The binder covers a mostly helical surface of its target, an HTH AraC/XylS-type domain-containing protein from Bacteroidota, where nonpolar side chains lie among polar and charged ones. All structures here are modelled, and every statement about binding is a prediction from those models, not a measurement.

Target sequence: MHYSIKVNTQQLEGALSPINKPYYFAILIDGEATFSLDFNRYSCSGQYILFLSPYQLLTWEKVEIKSMKTIQFHGDFYCIEYHKEEVACNGVLFNALFDAPYVPIQSSLFLELTQLFDKIEQLEHQQSAYDIPILKTYLQLVLALSSKEKQLINKKQKTSGLFLEDIVSFQEMLEEHFMESRAVAFYAEQYHLSVDVFSKKVRKHYGKTPSKLIQERLILEAKKQLHLTYKSVKEIAKILGFEDEFYFSRYFKKEVGVSPKIFREQVGISVVAKKSME

Starting binder: DSDEEFKRMVDVASDLIKSGYLEAAEYLLQEFKKEMKLNEKQEAIIQFLQKIVKIAMKNGGNFIELFKI

Here is the predicted structure of the unmutated complex.
């Protein structure tokens, strides 16, 4: 298992390869792109940074990129859950089901992030264990700066009053009930709406159907249990309300690309899980 | 060798402090102390840098008050 961090710089001619790997990615982009992340389509222009957690599926459709730098790191190198107080990036940058997976950034921050990516790249080519704290520090700074920028953007949108629609509470409703019911009808009933009207409102506000959001929240919880606990695949299936382990494994593999067992083997078990066993 | 690597850590910490990235500087100093065996001189340097970070955090990240006069 490789616990390292690395940076790739790409000048773009030609098609970009898909990503579906057991690593976290931070992709710093200048240019225009249309891409899909877990089958959700996005279009971006200007300067931005895109985030992937392990085994998310990124595919590129239309690309006119001036520059692209990619940080790839394994959870054994840097555990975002263990460092949640320092960077606050989980649920903001990574695994932000109700927001875009990218952060638009201004020129000054883009330059700062580019310099941090370059510093990581220079050090990761050296074979010194004594530079690991420096590499972790630069990575942590990339994540913290990006999280701060995204939270500022989210505050501006919340202040604009668009956040006051009644369907906005669906995020909280899903969090409360996703282990109890996967049925769109259950959620629509909470709003006294037909499934059709409810689904249109959710899709209009979040860009995703309720069925997709429910599925993504279940998969995210499965990934969390696999990474943050020692629970067996059978135990996880039961906790999530699946009738049997085989159905759960097929459901997970269809959405993630690998079985729960392979996911855990490749992504590893977090230091958070190791500490709870003590 | 380890002396050169310690100096590189000090240079990075100093740059972070000058840039106002005080939480990152604090993290670096703590992680380096955890990962490395330090002699008494190196330990004193880290404690000094940690004190500078604390003072800077208390003053909102501004060192100008320390260099006035």
């Amino acid at each position: 298992m490789h616990y390292s961090i690395k940076v790739n710089t790409q000048q773009l001619e030609g098609a970009l390869s898909p990503i579906n790997k057991p690593y976290y990615f931070a992709i710093l982009i200048d240019g225009e792109a249309t891409f899909s992340l877990d089958f959700n389509r996005y279009s971006c222009s200007g300067q931005y940074i895109l985030f992937l957690s392990p085994y998310q599926l990124l595919t590129w459709e239309k690309v006119e990129i001036k520059s692209m730098k990619t940080i790839q790191f394994h959870g054994d190198f840097y555990c975002i859950e263990y460092h949640k107080e320092e960077v606050a990036c989980n649920g903001v940058l990574f695994n932000a089901l109700f927001d875009a997976p990218y952060v638009p950034i201004q020129s000054s921050l883009f330059l700062e992030l580019t310099q941090l990516f370059d510093k990581i790249e220079q050090l990761e080519h050296q074979q010194s264990a004594y530079d690991i704290p420096i590499l972790k520090t630069y990575l942590q700074l990339v994540l913290a700066l990006s999280s701060k920028e995204k939270q500022l953007i989210n505050k501006k949108q919340k202040t604009s009053g668009l956040f006051l629609e009644d369907i906005v509470s669906f995020q909280e409703m899903l969090e409360e009930h996703f282990m109890e019911s996967r049925a769109v009808a259950f959620y629509a009933e909470q709003y006294h709406l037909s499934v059709d009207v409810f689904s249109k409102k959710v899709r209009k506000h979040y860009g995703k159907t309720p069925s997709k959001l429910i599925q993504e929240r279940l998969i995210l919880e499965a990934k969390k249990q696999l990474h943050l606990t020692y629970k067996s695949v059978k135990e996880i299936a039961k906790i999530l309300g699946f009738e049997d382990e085989f159905y759960f494994s097929r459901y997970f593999k269809k959405e993630v690309g690998v079985s729960p067992k392979i996911f855990r083997e490749q992504v590893g078990i977090s230091v958070v899980a190791k500490k709870s066993m003590e | 060798d380890s002396d050169e690597e310690f100096k590189r850590m000090v240079d990075v910490a100093s740059d972070l402090i000058k840039s106002g990235y005080l939480e990152a500087a604090e993290y670096l100093l703590q992680e380096f102390k955890k990962e490395m065996k330090l002699n008494e001189k190196q330990e004193a340097i880290i404690q000094f840098l940690q004190k500078i970070v604390k003072i800077a955090m208390k003053n909102g990240g501004n060192f100008i008050e320390l260099f006035k006069i």

Each trial mutates the incumbent, meaning the best design so far, and is compared with it.

What does R8M do in the binder's first helix?

Result: The modelled interaction gets weaker. Arg8 forms a salt bridge with target Asp131, whereas methionine lies against target Leu123 and Ile134. The new nonpolar contacts apparently do not make up for the lost charge pair, so Arg8 stays.

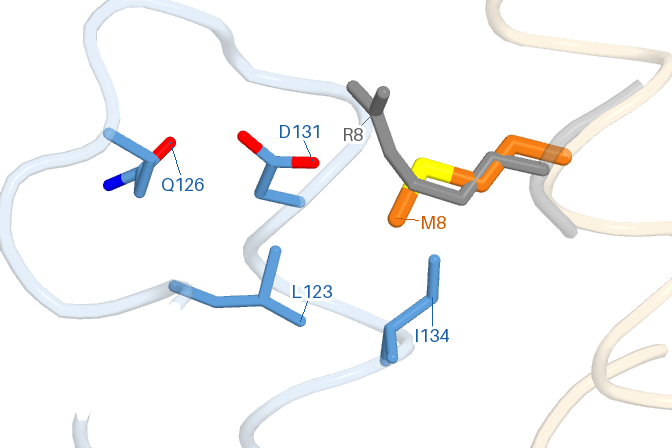
R8M near target Leu123, Asp131 and Ile134, with the old side chain in gray, the new one in orange and target residues in blue. The close-ups each come from a single predicted structure, whose polar contacts are dashed; the text counts only contacts that most of the models share.

How does V12I, one turn along the same helix, compare?

Result: This variant is expected to be a weaker binder. Valine and isoleucine both rest against target Ile134 and Tyr138, but binder Glu5 now comes close to the like-charged target Asp131. The extra carbon may shift the helix in an already snug site. Val12 is retained.

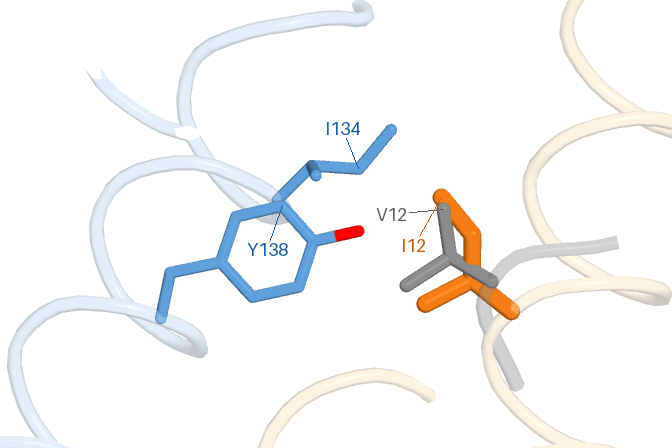
V12I with target Ile134 and Tyr138.

What follows from L28A+E31P+E35K in the second helix?

Result: The modelled interface deteriorates sharply, and the binder can no longer be placed reliably. In the incumbent, Leu28 nestles against target Pro133, Ile134 and Thr137, Glu31 grazes Pro133 and Lys136, and Glu35 meets Pro133. Alanine removes nonpolar bulk, proline tends to disrupt helices, and lysine reverses a charge. Any of these could contribute, and none is kept.

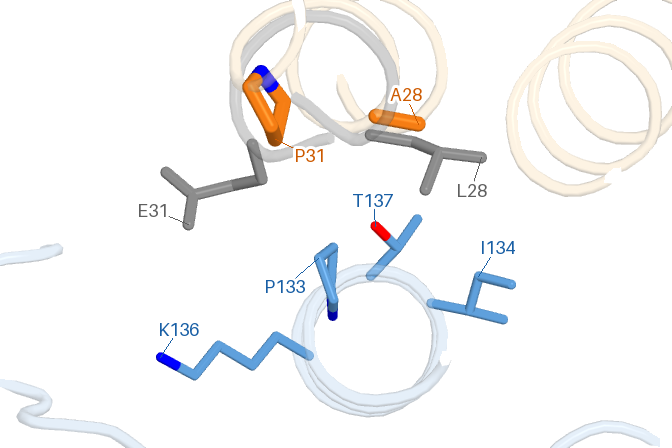
L28A and E31P with target Pro133, Ile134, Lys136 and Thr137.

What is the effect of F32Y, also in the second helix?

Result: The mutation is predicted to improve binding. Tyrosine lies against target Pro133 as phenylalanine did, a common pairing of aromatic ring and proline, while binder Glu35 loses its contact with that residue. The added hydroxyl has no evident partner, so the contacts leave the gain unexplained. F32Y joins the incumbent.

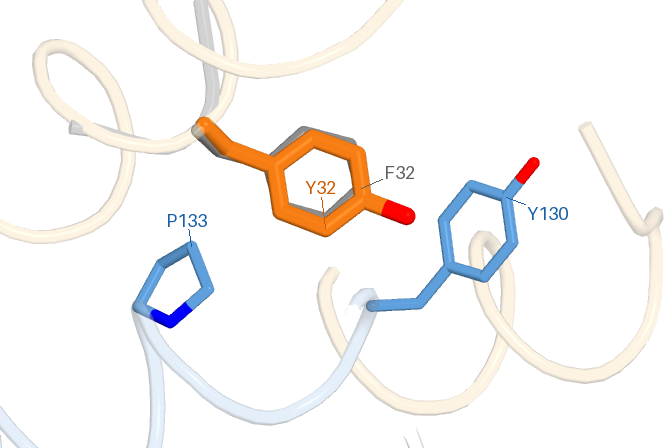
F32Y with target Tyr130 and Pro133.

And Y27F, earlier in that helix?

Result: The modelled interaction gets stronger. Both rings sit against target His83, Lys136, Thr137 and Gln140, but phenylalanine gives up the tyrosine's hydrogen bond to His83. The fit of the ring seems to matter more than that bond, which may not repay the cost of taking a hydroxyl out of water. Y27F is carried forward.

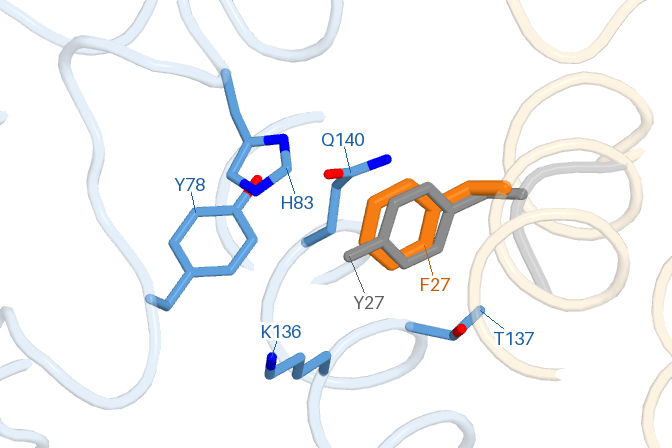
Y27F with target His83, Lys136, Thr137 and Gln140.

Does S2A, at the start of the first helix, make a difference?

Result: Predicted binding is essentially unchanged. Ser2 only brushes target Tyr130 in the incumbent, and alanine has no lasting contact, so there was probably little to lose. The incumbent stands.

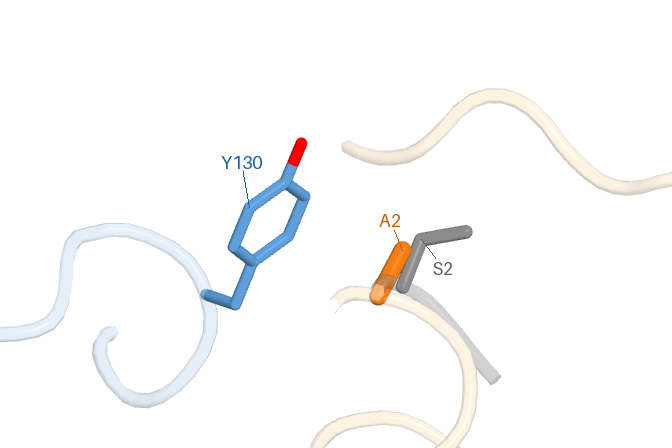
S2A with target Tyr130.

What about E35D, near the end of the second helix?

Result: The predicted effect is neutral. Glu35 has no consistent partner by now, and the shorter aspartate just skims target Pro133. Both acids appear peripheral to the interface, and Glu35 remains.

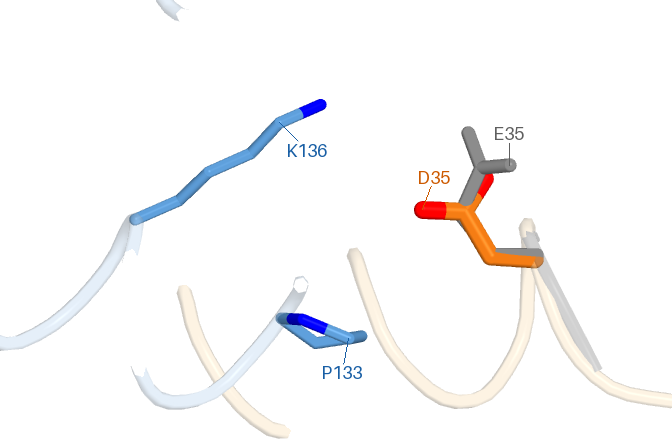
E35D with target Pro133 and Lys136.

How does the design respond to L16R in the first helix?

Result: The mutation is predicted to impair binding severely, leaving no dependable model of the complex. Leu16 makes only light contact with target Thr137 and Leu141. A long, charged arginine may not fit beside this largely nonpolar patch, or may disturb the binder's own fold. Leu16 stays.

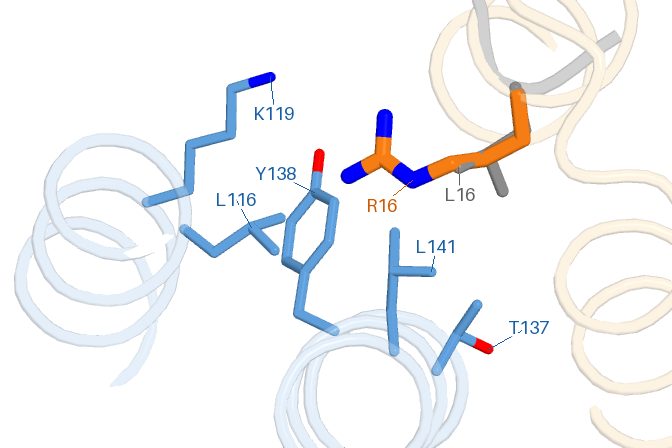
L16R, with the variant laid onto the earlier design's pose, near target Lys119, Thr137, Tyr138 and Leu141.

What comes of S2A+S19N+Y21H, in the first helix and the loop after it?

Result: The modelled interface is about as good as before. Ala2 loses the faint touch on target Tyr130, and position 19 engages the target with neither side chain. His21 reproduces the tyrosine's hydrogen bond to target Glu112 and its contact with Leu141, suggesting that either polar ring can serve. Binder Asp15 gains a salt bridge with target Lys119, with no net benefit. The set is not adopted.

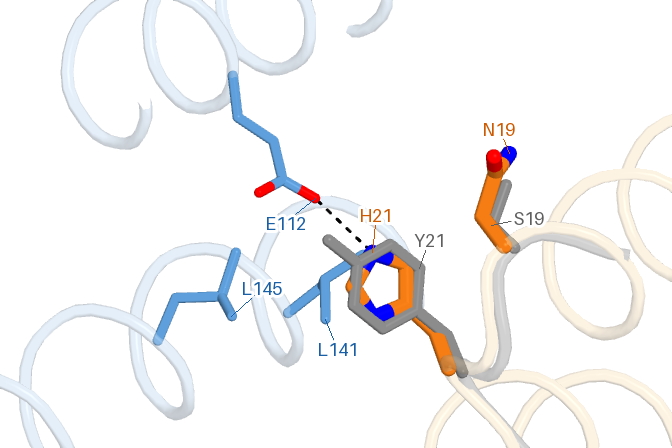
Y21H and S19N with target Glu112, Leu141 and Leu145.

How does F27L+L66W+K68Q fare?

Result: This variant is expected to be a much weaker binder. Leu27 keeps contact with target Gln140 but loses His83, Lys136 and Thr137. Positions 66, in the fourth helix, and 68, in the tail, have no steady target partner before or after. Losing the broad, flat ring is a plausible cause, though the other mutations could act through the binder's fold. All three are dropped.

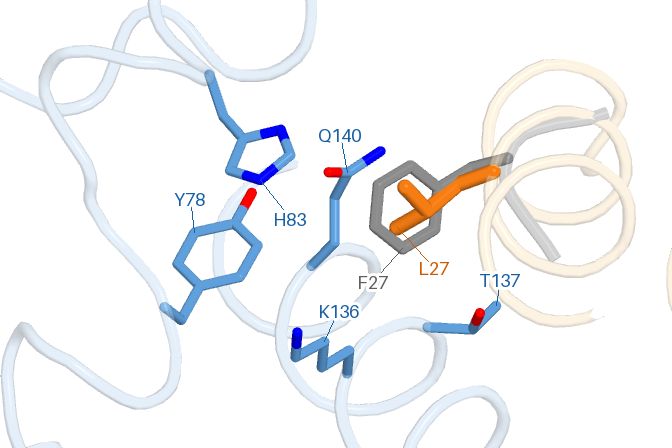
F27L with target His83, Lys136, Thr137 and Gln140.

What happens with E5K+R8K+Y32F, spread over the first two helices?

Result: The predicted effect is negative. Lys5 lies against target Tyr130 as glutamate did. Lys8 preserves the salt bridge with target Asp131 and also reaches Leu123 and Ile134, while Phe32 touches Tyr130 as well as Pro133. These contacts do not account for the decline. Undoing the earlier F32Y gain may contribute, but it is not isolated here. The incumbent is kept.

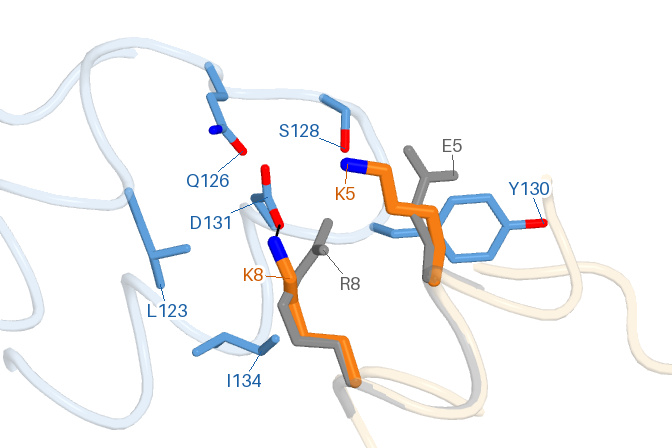
R8K and E5K with target Leu123, Tyr130, Asp131 and Ile134.

Where does E5G+Y21H+M36F leave the design?

Result: The modelled interface improves. Gly5 retains only a trace of the glutamate's contact with target Tyr130, and His21 again holds target Glu112 and Leu141. In the loop after the second helix, Phe36 takes over the methionine's contacts with Tyr130 and Pro133. A rigid aromatic ring may suit those two rings better, and glycine removes an acid from the vicinity of target Asp131. No single mutation can be credited, and all three enter the incumbent.

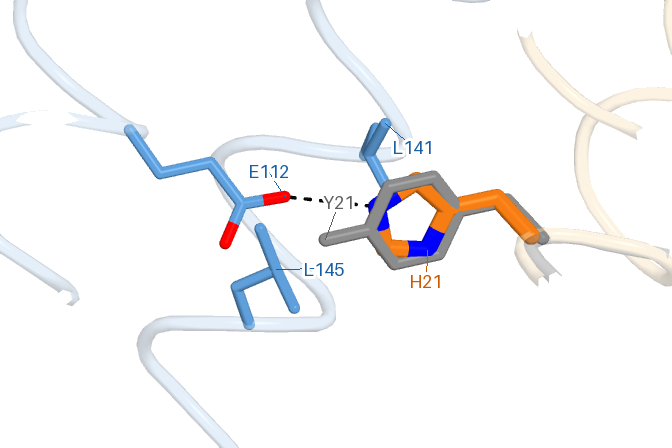
Y21H with target Glu112, Leu141 and Leu145.

What does F27E do in the second helix?

Result: The modelled interaction gets weaker. Glutamate forms a hydrogen bond with target Gln140, but gives up the ring's packing and approaches the negatively charged target Glu86. Binder Glu31 also loses a salt bridge with target Lys136, while binder Met9 gains contact with Ile134. Lost packing and charge repulsion probably outweigh the additions, so Phe27 stays.

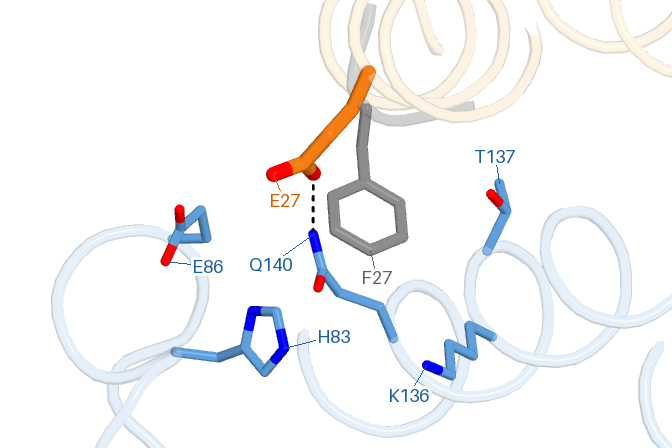
F27E with target His83, Glu86, Lys136, Thr137 and Gln140.

How does F27M+L28Y+E31P, all in that same helix, compare?

Result: The predicted effect is strongly negative, and the binder's position becomes uncertain. The mutations replace the Phe27 ring, the Leu28 side chain against target Pro133, Ile134 and Thr137, and the Glu31 that pairs with Lys136. As in the other trial containing E31P, proline may distort the helix, but both trials also replace Leu28, so the causes cannot be separated. The set is discarded.

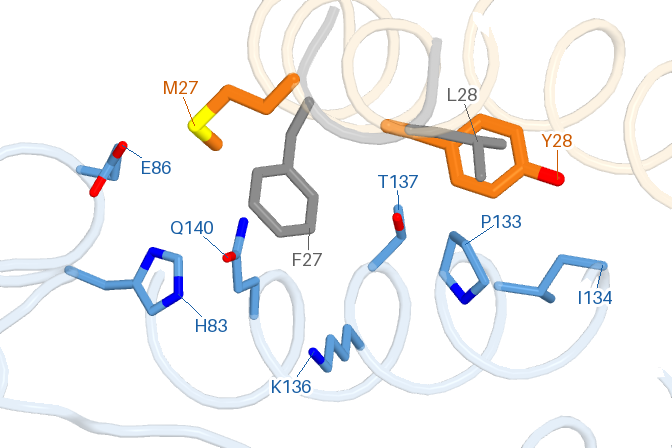
F27M and L28Y with target His83, Pro133, Ile134, Lys136, Thr137 and Gln140.

Does D1S, at the binder's amino terminus, matter?

Result: Predicted binding holds steady. Aspartate and serine both make only glancing contact with target Tyr130, so the charge here seems unimportant. Asp1 remains.

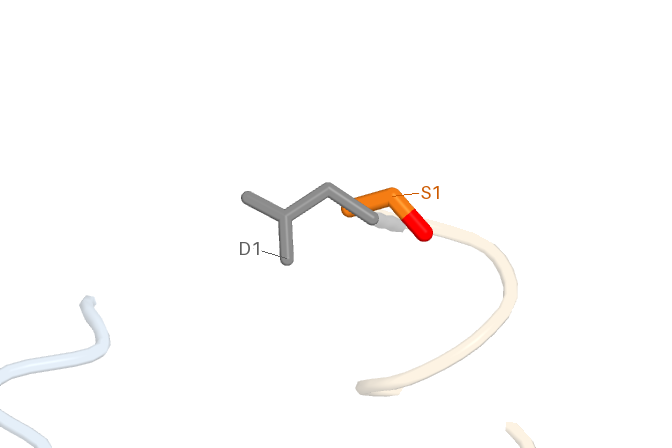
D1S, with no target residue close enough to be drawn.

The best design overall carries E5G+Y21H+Y27F+F32Y+M36F. It is expected to be a much stronger binder than the starting design, and its interface is modelled with confidence.

Final binder: DSDEGFKRMVDVASDLIKSGHLEAAEFLLQEYKKEFKLNEKQEAIIQFLQKIVKIAMKNGGNFIELFKI

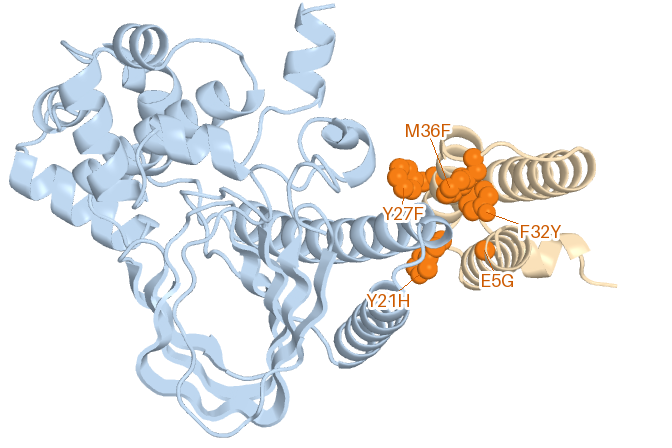
The whole final complex, with the target in pale blue, the binder in pale orange and side chains that differ from the start as orange spheres.

For this target, the predictions favor nonpolar and aromatic side chains along the stretch from Tyr130 to Leu141, flanked by matched polar groups. Binder position 27 does best with phenylalanine against target His83, Lys136, Thr137 and Gln140. Leu28 covers target Pro133, Ile134 and Thr137, and a compact Val12 suits Ile134 and Tyr138. Tyrosine is preferred at binder position 32, over target Pro133, with Phe36 beside it reaching Tyr130, although Phe36 was tested only in combination.

Among the polar contacts, binder Arg8 pairs with target Asp131, binder Glu31 with target Lys136, and histidine or tyrosine at binder position 21 with target Glu112. Binder positions 1, 2 and 35 tolerate the modest substitutions tried. The predictions argue against removing the positive charge at 8, enlarging 12, and placing arginine at 16 or an acid at 27. They also disfavor replacing Leu28 while putting proline at 31.